A binder for this site on the DUF3168 domain-containing protein has to cover a mixed surface. Exposed strands present methionine, valine and tyrosine side chains, while charged groups and loop backbone lie around them. Burying the greasy parts is generally favorable, but any polar group that loses its water needs a new partner.

The target sequence is: MFEITTDYFAAQNPLKQALEQVPGIKRVYLSDELANVKEDVQTTPSIHLMYYGDNLPESKNAGHLMQLTQTWIVVLVVRKQDTNAGEHITNIIRAMAGKVLNGTGPWLRVNTPAKPQFTKGHAYYPLAFTCQMRLKGAL

The starting design, a helical minibinder of 69 residues, is: SNAIIALFILIAAAALLRNGRLSASRVRLAKSLLDDEDYREATEEAKEWMDENYGPGAFEEFRREVRRR

In silico complex, binder last:
């Protein structure tokens, strides 16, 4: 089980590194880079990786364990004309669903909180995955 | 500017705010998106999403709270 020690978002870089190995994906952007990545110069096919939120487990063992579930959003970005978008989506799901990735995971695919979005030049396909984690206590 | 990615960031910020976990750096990011005309379309889509998923007035409450901080 992945352990968080000091950085609540410590899963970000291991997950980024694994997603960079997905066939056909040329770049993985982090949400920290968001504000200045202009649509017309972004690399495609690409992934934007962002933290969405967390959830606590049922309380049966919560007092003895600092367990939690984090949800991360993986947004696939392709050119609107890209006829391989479905293949890229499948490759991402196969790379993540049920997998342990650089010490994070296993990752569970969950319903995405948002619909695909389309612009004049690009298509954006959000996917969501969860990972159970442990927050290392002060003791 | 990337309005679509900004939309997803605003959606995530709303979820973080409701759980009391929205950090100062993410408040600053949300403020910058809400105040930027380049992201007006993203903000309008985020409003629709928040009001649908969290109830009427949810976006205005989110905006007010982010601006207060």
């Amino acid at each position: 089980m992945f352990e968080i020690t000091t950085d609540y978002f410590a899963a970000q870089n291991p997950l980024k590194q694994a997603l960079e190995q997905v066939p056909g994906i040329k770049r993985v952007y982090l949400s920290d880079e968001l504000a200045n990545v202009k649509e017309d110069v972004q690399t495609t096919p690409s992934i934007h990786l962002m933290y969405y939120g967390d959830n606590l487990p049922e309380s049966k063992n919560a007092g003895h364990l600092m367990q939690l579930t984090q949800t991360w959003i993986v947004v696939l970005v392709v050119r609107k004309q890209d006829t391989n978008a479905g293949e890229h989506i499948t490759n991402i799901i196969r790379a993540m669903a049920g997998k342990v990735l650089n010490g994070t995971g296993p990752w569970l695919r969950v319903n995405t909180p948002a619909k695909p979005q389309f612009t004049k030049g690009h298509a954006y396909y959000p996917l969501a995955f969860t990972c159970q984690m442990r927050l290392k206590g002060a003791l | 500017s990337n309005a679509i990615i900004a939309l997803f960031i605003l959606i995530a910020a709303a979820a973080l705010l409701r759980n009391g976990r929205l950090s100062a750096s993410r408040v600053r990011l949300a403020k910058s998106l809400l105040d930027d005309e380049d992201y007006r379309e993203a903000t309008e889509e985020a409003k629709e999403w928040m009001d649908e998923n969290y109830g009427p007035g949810a976006f205005e409450e989110f905006r007010r709270e982010v601006r207060r901080r």

All structures and binding outcomes here are computed predictions, with no laboratory measurement behind them. Each variant is built on the running best, initially the starting design, and every substitution is in the binder.

## Variant 1

Problem: Binder Ile11, in helix 1, grazes target Tyr52 and Ala114. In helix 3, Trp49 hydrogen-bonds to the backbone of target Pro113, and Tyr54 brushes target Tyr52. What does I11K/W49V/Y54N do?

Solution: Predicted affinity decreases, and the starting design stays. No reliable bound arrangement emerges. Valine cannot make tryptophan's side-chain hydrogen bond, which may contribute.

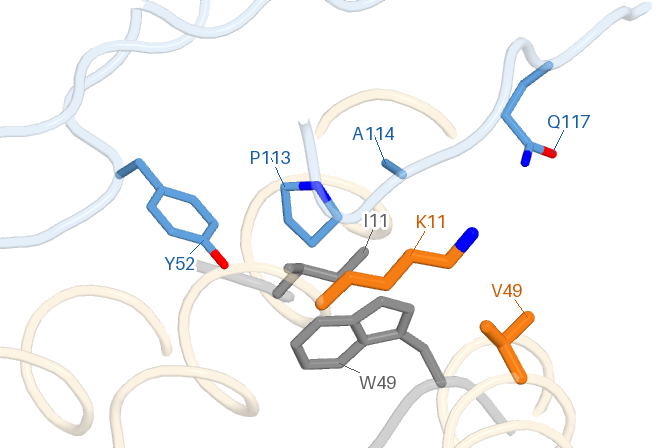
I11K/W49V near target Tyr52, Pro113 and Ala114, with old side chains gray, new ones orange and target residues blue. Each close-up shows one of several predicted models, with close polar atoms joined by dashes; some don't hold up in repeat predictions, and the text doesn't count them.

## Variant 2

Problem: In helix 1, binder Ile4 rests on target Gln117, Thr119 and Tyr124, while Asn19 just reaches target Asp54. How does I4V/N19S fare?

Solution: The modelled interaction gets stronger, making this the running best. Val4 keeps target Gln117 and Tyr124, and Ser19 still only grazes Asp54. These contacts do not explain the gain.

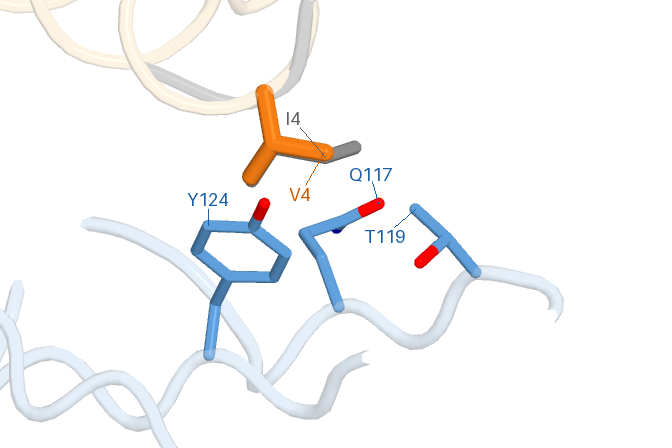
I4V beside target Gln117, Thr119 and Tyr124.

## Variant 3

Problem: Binder Val4 touches target Gln117 and Tyr124, Ala12 in helix 1 meets target Tyr52, and loop residue Asp36 pairs with target Lys38. What follows from V4M/A12W/D36Q?

Solution: Predicted affinity decreases sharply, and the binder cannot be placed with confidence. Tryptophan may be too bulky for alanine's space, though glutamine also removes the charge that faces target Lys38.

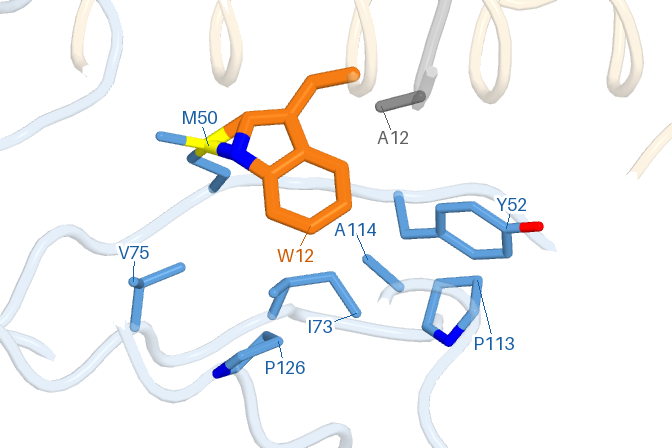
A12W among target Met50, Tyr52, Val75 and Pro126.

## Variant 4

Problem: Binder Phe8, in helix 1, nestles among target Met50, Val75, Ala114, Gln117 and Pro126. Loop residue Arg21 forms a salt bridge with target Asp54, and Arg26 in helix 2 contacts target Phe9 and Asp32. What about F8W/R21Q/R26W?

Solution: The modelled interaction gets much weaker, with no dependable structure of the complex. The larger ring may overfill the pocket, but losing two arginines near acidic residues could also matter.

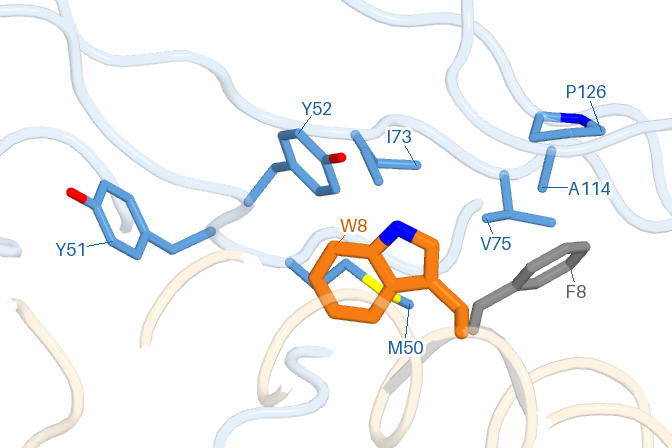
F8W laid onto the earlier design's pose, with target Met50, Val75, Ala114 and Pro126.

## Variant 5

Problem: Binder Phe8 occupies that same pocket, and Leu29 in helix 2 lies against target Asp32 and Leu34. What is the effect of F8A/L29Y?

Solution: A large decrease in predicted affinity follows, and the binder's placement is uncertain. Alanine probably leaves the hydrophobic pocket unfilled, although the tyrosine's effect cannot be separated out.

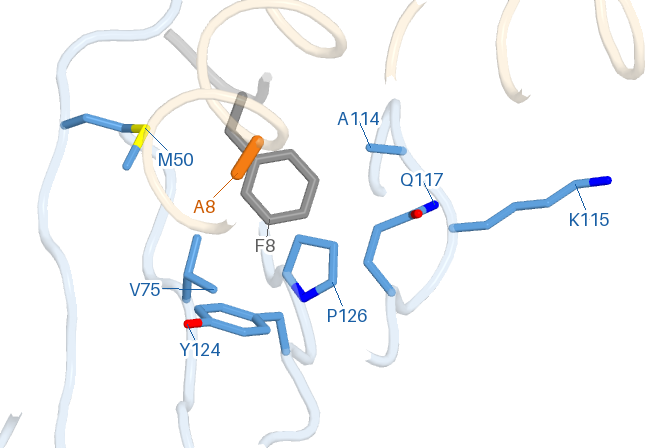
F8A amid target Met50, Val75, Ala114 and Pro126.

## Variant 6

Problem: Along helix 1, binder Leu7 contacts target Gln117, and Ile9 contacts target Ser31, Val37 and Met50. How does L7D/I9V compare?

Solution: The modelled interaction is far weaker, so variant 2 remains the running best. No trustworthy contacts emerge. Partly burying a carboxylate while trimming a hydrophobic side chain is a plausible cost.

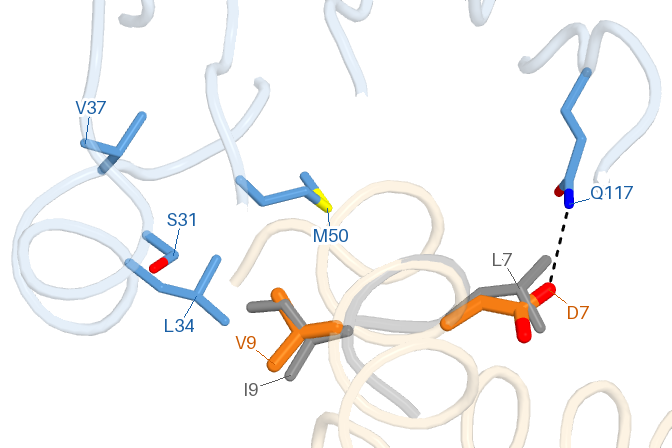
L7D/I9V with target Ser31, Val37, Met50 and Gln117.

## Variant 7

Problem: Binder Phe8 fills its pocket, Leu16 in helix 1 covers target Tyr51, Tyr52 and Gly53, and Tyr54 skims target Tyr52. What does F8Y/L16A/Y54H bring?

Solution: Predicted affinity increases, and all three substitutions carry forward. Binder Tyr8 keeps the ring's packing and adds hydrogen bonds to the backbone of target Lys115 and Gln117. Ala16 makes a backbone-to-backbone hydrogen bond with target Tyr52, while His54 has no consistent contact. Either site's new bonds could account for the gain.

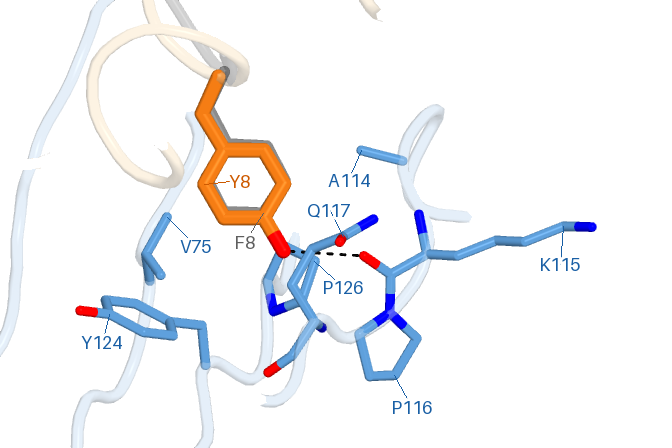
F8Y with target Lys115, Gln117, Tyr124 and Pro126.

## Variant 8

Problem: Binder Tyr8 now packs and hydrogen-bonds in the pocket, Ala12 sits on target Met50 and Tyr52, and Arg26 grazes target Ser31, Asp32 and Tyr51. What happens with Y8T/A12L/R26S?

Solution: Predicted affinity decreases steeply, and no convincing complex forms. Threonine is probably too short to replace the ring, and leucine may crowd the target strand.

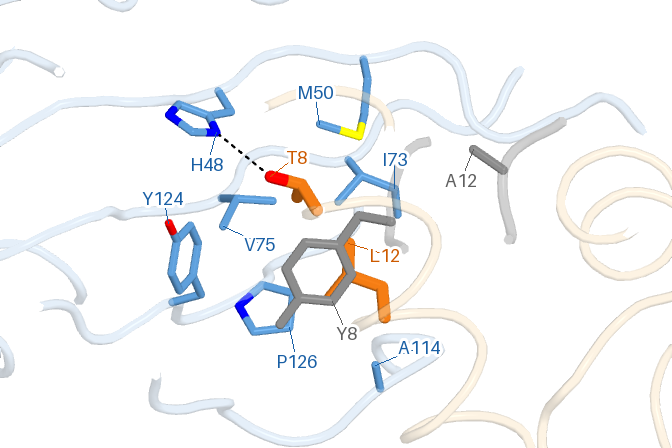
Y8T/A12L near target Met50, Val75, Tyr124 and Pro126.

## Variant 9

Problem: Binder Ala15, in helix 1, touches target Tyr52. Arg21 lies against the target's Tyr8 and Tyr51 and pairs with its Asp54. Where does A15G/R21S lead?

Solution: The modelled interaction gets weaker, and the variant is set aside. Gly15 only brushes the target, while Ser21 trades the salt bridge for a hydrogen bond to target Tyr51. Binder Ser1, Asn2 and Ile5 lose contacts as others appear, suggesting a shift in seating that cannot be assigned to either substitution.

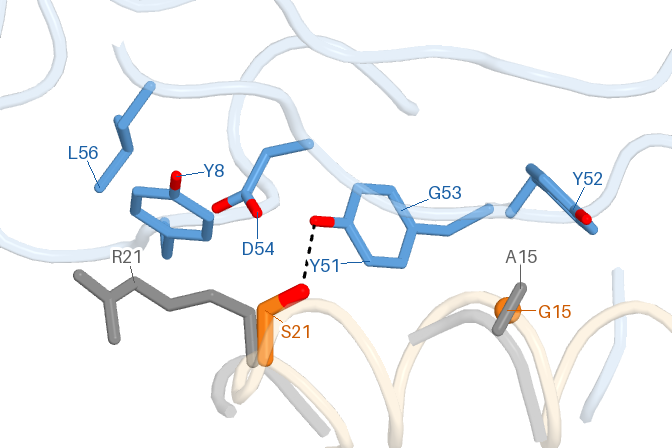
A15G/R21S beside target Tyr8, Tyr51, Tyr52 and Asp54.

## Variant 10

Problem: Binder Arg21 still pairs with target Asp54, Ser25 in helix 2 just reaches target Asp32, and Asn53 in helix 3 has no regular partner. What does R21S/S25K/N53V do?

Solution: Predicted affinity increases greatly, giving a new running best. Ser21 again hydrogen-bonds to target Tyr51, Lys25 forms a salt bridge with target Asp32, and Val53 makes no lasting contact. Since R21S also appears in variant 9, the new charge pair is the likelier cause, though it is not tested alone.

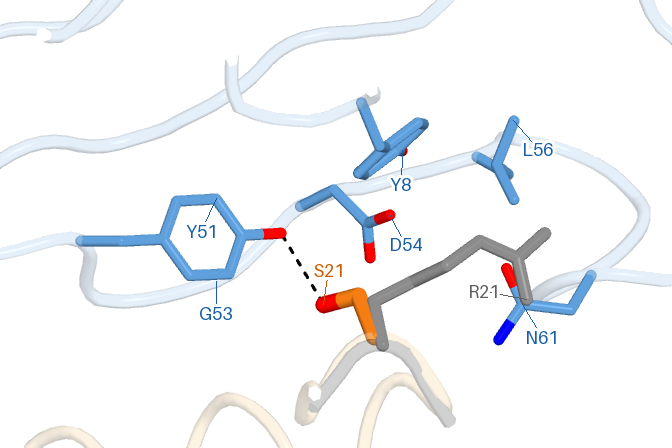
R21S with target Tyr8, Tyr51 and Asp54.

## Variant 11

Problem: Binder Ser21 hydrogen-bonds to target Tyr51, Leu29 skims target Ser31 and Asp32, and Trp49 packs against target Pro113 and bonds to its backbone. How does S21A/L29N/W49S fare?

Solution: The modelled interaction gets far weaker. Ala21 keeps its packing without the hydrogen bond, and Ser49 loses hold of the target. Asn29 bonds to the backbone of target Asp32, apparently without making up for those losses.

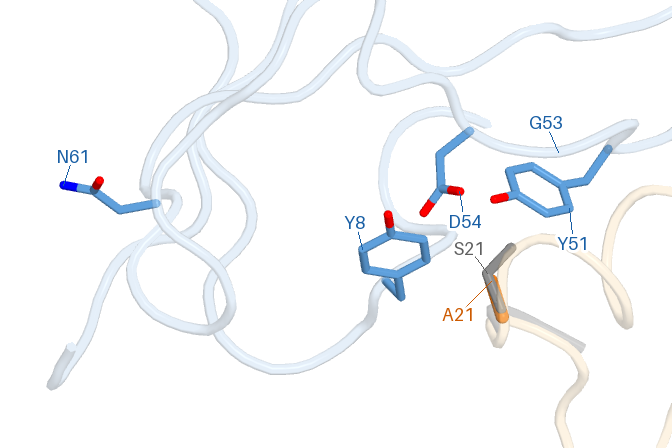
S21A next to target Tyr8, Tyr51 and Asp54.

## Variant 12

Problem: In helix 1, binder Ile5 presses on target Leu34, His48 and Tyr124, and Leu7 on target Gln117. What comes of I5T/L7H?

Solution: Predicted affinity decreases substantially. Thr5 hydrogen-bonds to target His48 but loses Tyr124, and His7 scarcely reaches target Gln117. One polar bond seems a poor exchange for the hydrophobic packing given up.

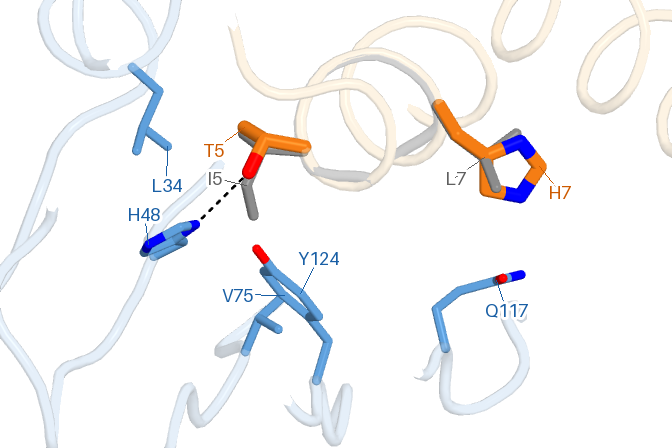
I5T/L7H with target Leu34, His48, Gln117 and Tyr124.

## Variant 13

Problem: Binder Ala15 touches target Tyr52, Leu29 grazes target Ser31 and Asp32, and Trp49 holds target Pro113. Glu60, in helix 4, has no stable contact. What about A15G/L29I/W49Q/E60D?

Solution: The modelled interaction gets stronger, and all four substitutions join the running best. Gln49 hydrogen-bonds to the backbone of target Lys115, which also gains a salt bridge with binder Glu52. Binder Ser19 now bonds to the backbone of target Asp54. Gly15, Ile29 and Asp60 touch little or nothing, so the new polar contacts offer the likeliest explanation.

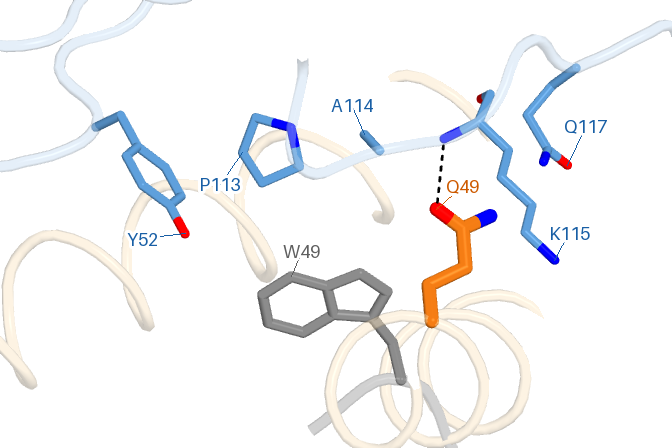
W49Q near target Pro113, Ala114 and Lys115.

## Variant 14

Problem: Binder Ala12 sits on target Met50 and Tyr52, Ala16 meets target Tyr51 and the Tyr52 backbone, and Glu45 in helix 3 brushes target Gln117. What does A12S/A16L/E45T change?

Solution: Predicted affinity decreases sharply. Ser12 bonds to the backbone of target Tyr51, Leu16 adds packing on target Phe9 and Tyr52, and Thr45 remains marginal. Binder Ser19 and Ser21 each lose a hydrogen bond, perhaps because the larger side chains displace this end of helix 1.

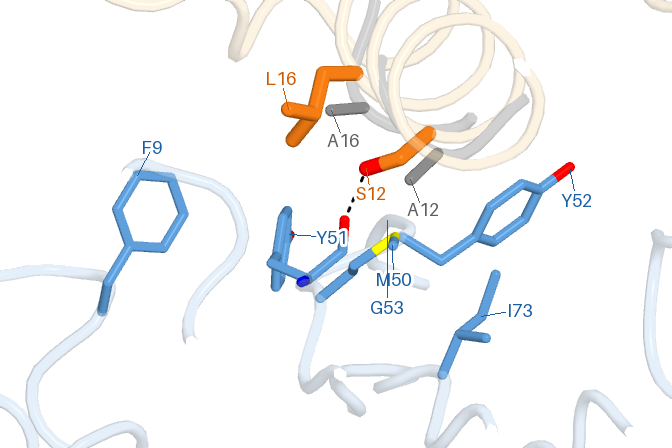
A12S/A16L against target Phe9, Met50, Tyr51 and Tyr52.

## Variant 15

Problem: Binder Tyr8 bonds to the backbone of target Lys115 and Gln117, Ala12 contacts target Met50 and Tyr52, and Leu17 in helix 1 has no steady partner. How does Y8F/A12R/L17V compare?

Solution: A much weaker modelled interaction results. Phe8 keeps the packing but lacks both hydrogen bonds, Arg12 lies on target Tyr51 and Tyr52 without Met50, and Val17 stays uninvolved. The missing hydroxyl and arginine's bulk may both contribute.

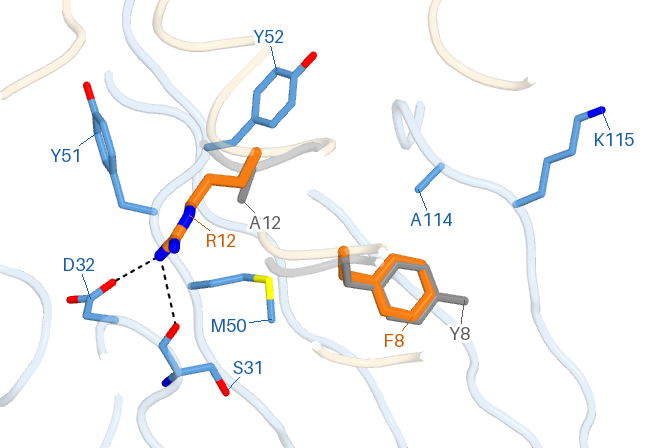
Y8F/A12R with target Met50, Tyr51, Tyr52 and Lys115.

## Variant 16

Problem: Binder Ser19 hydrogen-bonds to both the backbone and side chain of target Asp54. Ile29 and Val53 lightly touch target Asp32 and Pro113, respectively. What follows from S19K/I29N/V53T?

Solution: Predicted affinity decreases greatly. Lys19 touches target Asp54 and bonds to Asn55, but forms no salt bridge. Asn29 meets target Leu34, and Thr53 has no firm contact. Serine's short reach probably suits target Asp54 better than a long, flexible cation does.

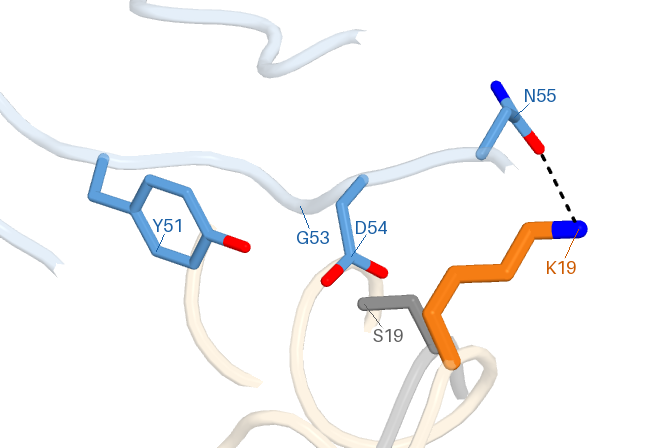
S19K beside target Asp54 and Asn55.

## Variant 17

Problem: Binder Ile5 rests on target His48 and Tyr124, Ile9 on target Met50, and Glu52 in helix 3 pairs with target Lys115. What does I5W/I9M/E52Y do?

Solution: The modelled interaction gets weaker. Trp5 moves to target Leu34 and Ala35 and bonds to the Ser31 backbone, Met9 also turns to target Ser31, and binder Tyr52 loses the salt bridge. A new pair between binder Arg26 and target Asp32 apparently cannot offset this and the lost strand packing.

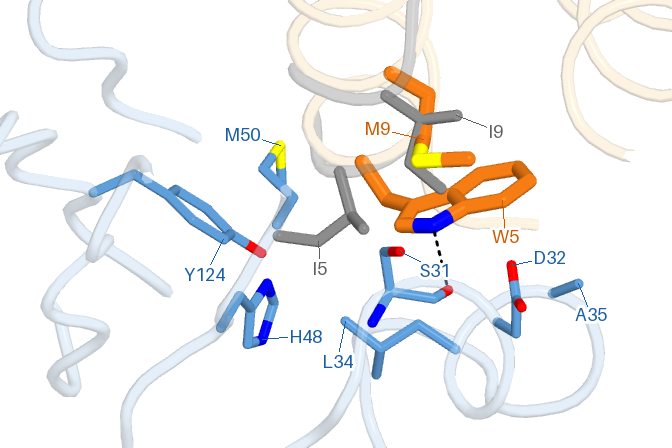
I5W/I9M among target Ser31, Leu34, His48, Met50 and Tyr124.

## What the target wants

The overall best is variant 13, with far higher predicted affinity than the start and a confidently modelled interface. It carries I4V/F8Y/A15G/L16A/N19S/R21S/S25K/L29I/W49Q/N53V/Y54H/E60D.

Its sequence is: SNAVIALYILIAAAGALRSGSLSAKRVRIAKSLLDDEDYREATEEAKEQMDEVHGPGAFDEFRREVRRR

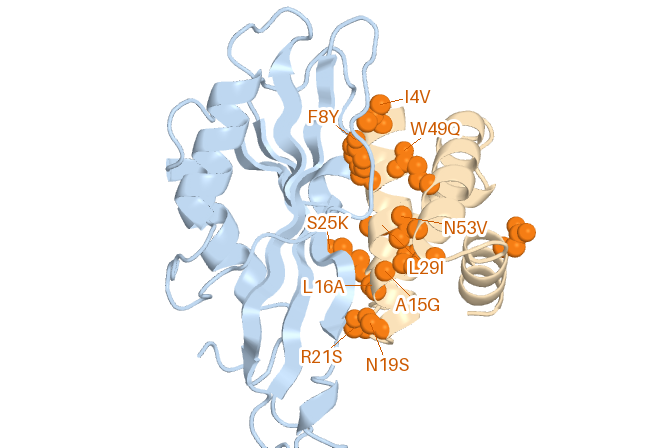
The final complex, with the target pale blue, the binder pale orange and side chains that differ from the start as orange spheres.

The predictions favor an interface carried by helix 1, although substitutions come in groups, so each preference is an inference. At its center, binder Tyr8 fills the pocket lined by target Met50, Val75 and Pro126 while bonding to nearby backbone. Medium aliphatic side chains suit binder positions 4, 5, 7 and 9, and alanine suits positions 12 and 16, close against the target strand.

Around this core, the predictions favor well-placed polar groups: binder Ser19 for target Asp54, Ser21 for target Tyr51, Lys25 for target Asp32, and Gln49 and Glu52 for target Lys115. They disfavor removing or enlarging the ring at binder position 8, going beyond alanine's size at 12, putting polar groups at 5 or 7, and placing tryptophan at 5 or lysine at 19.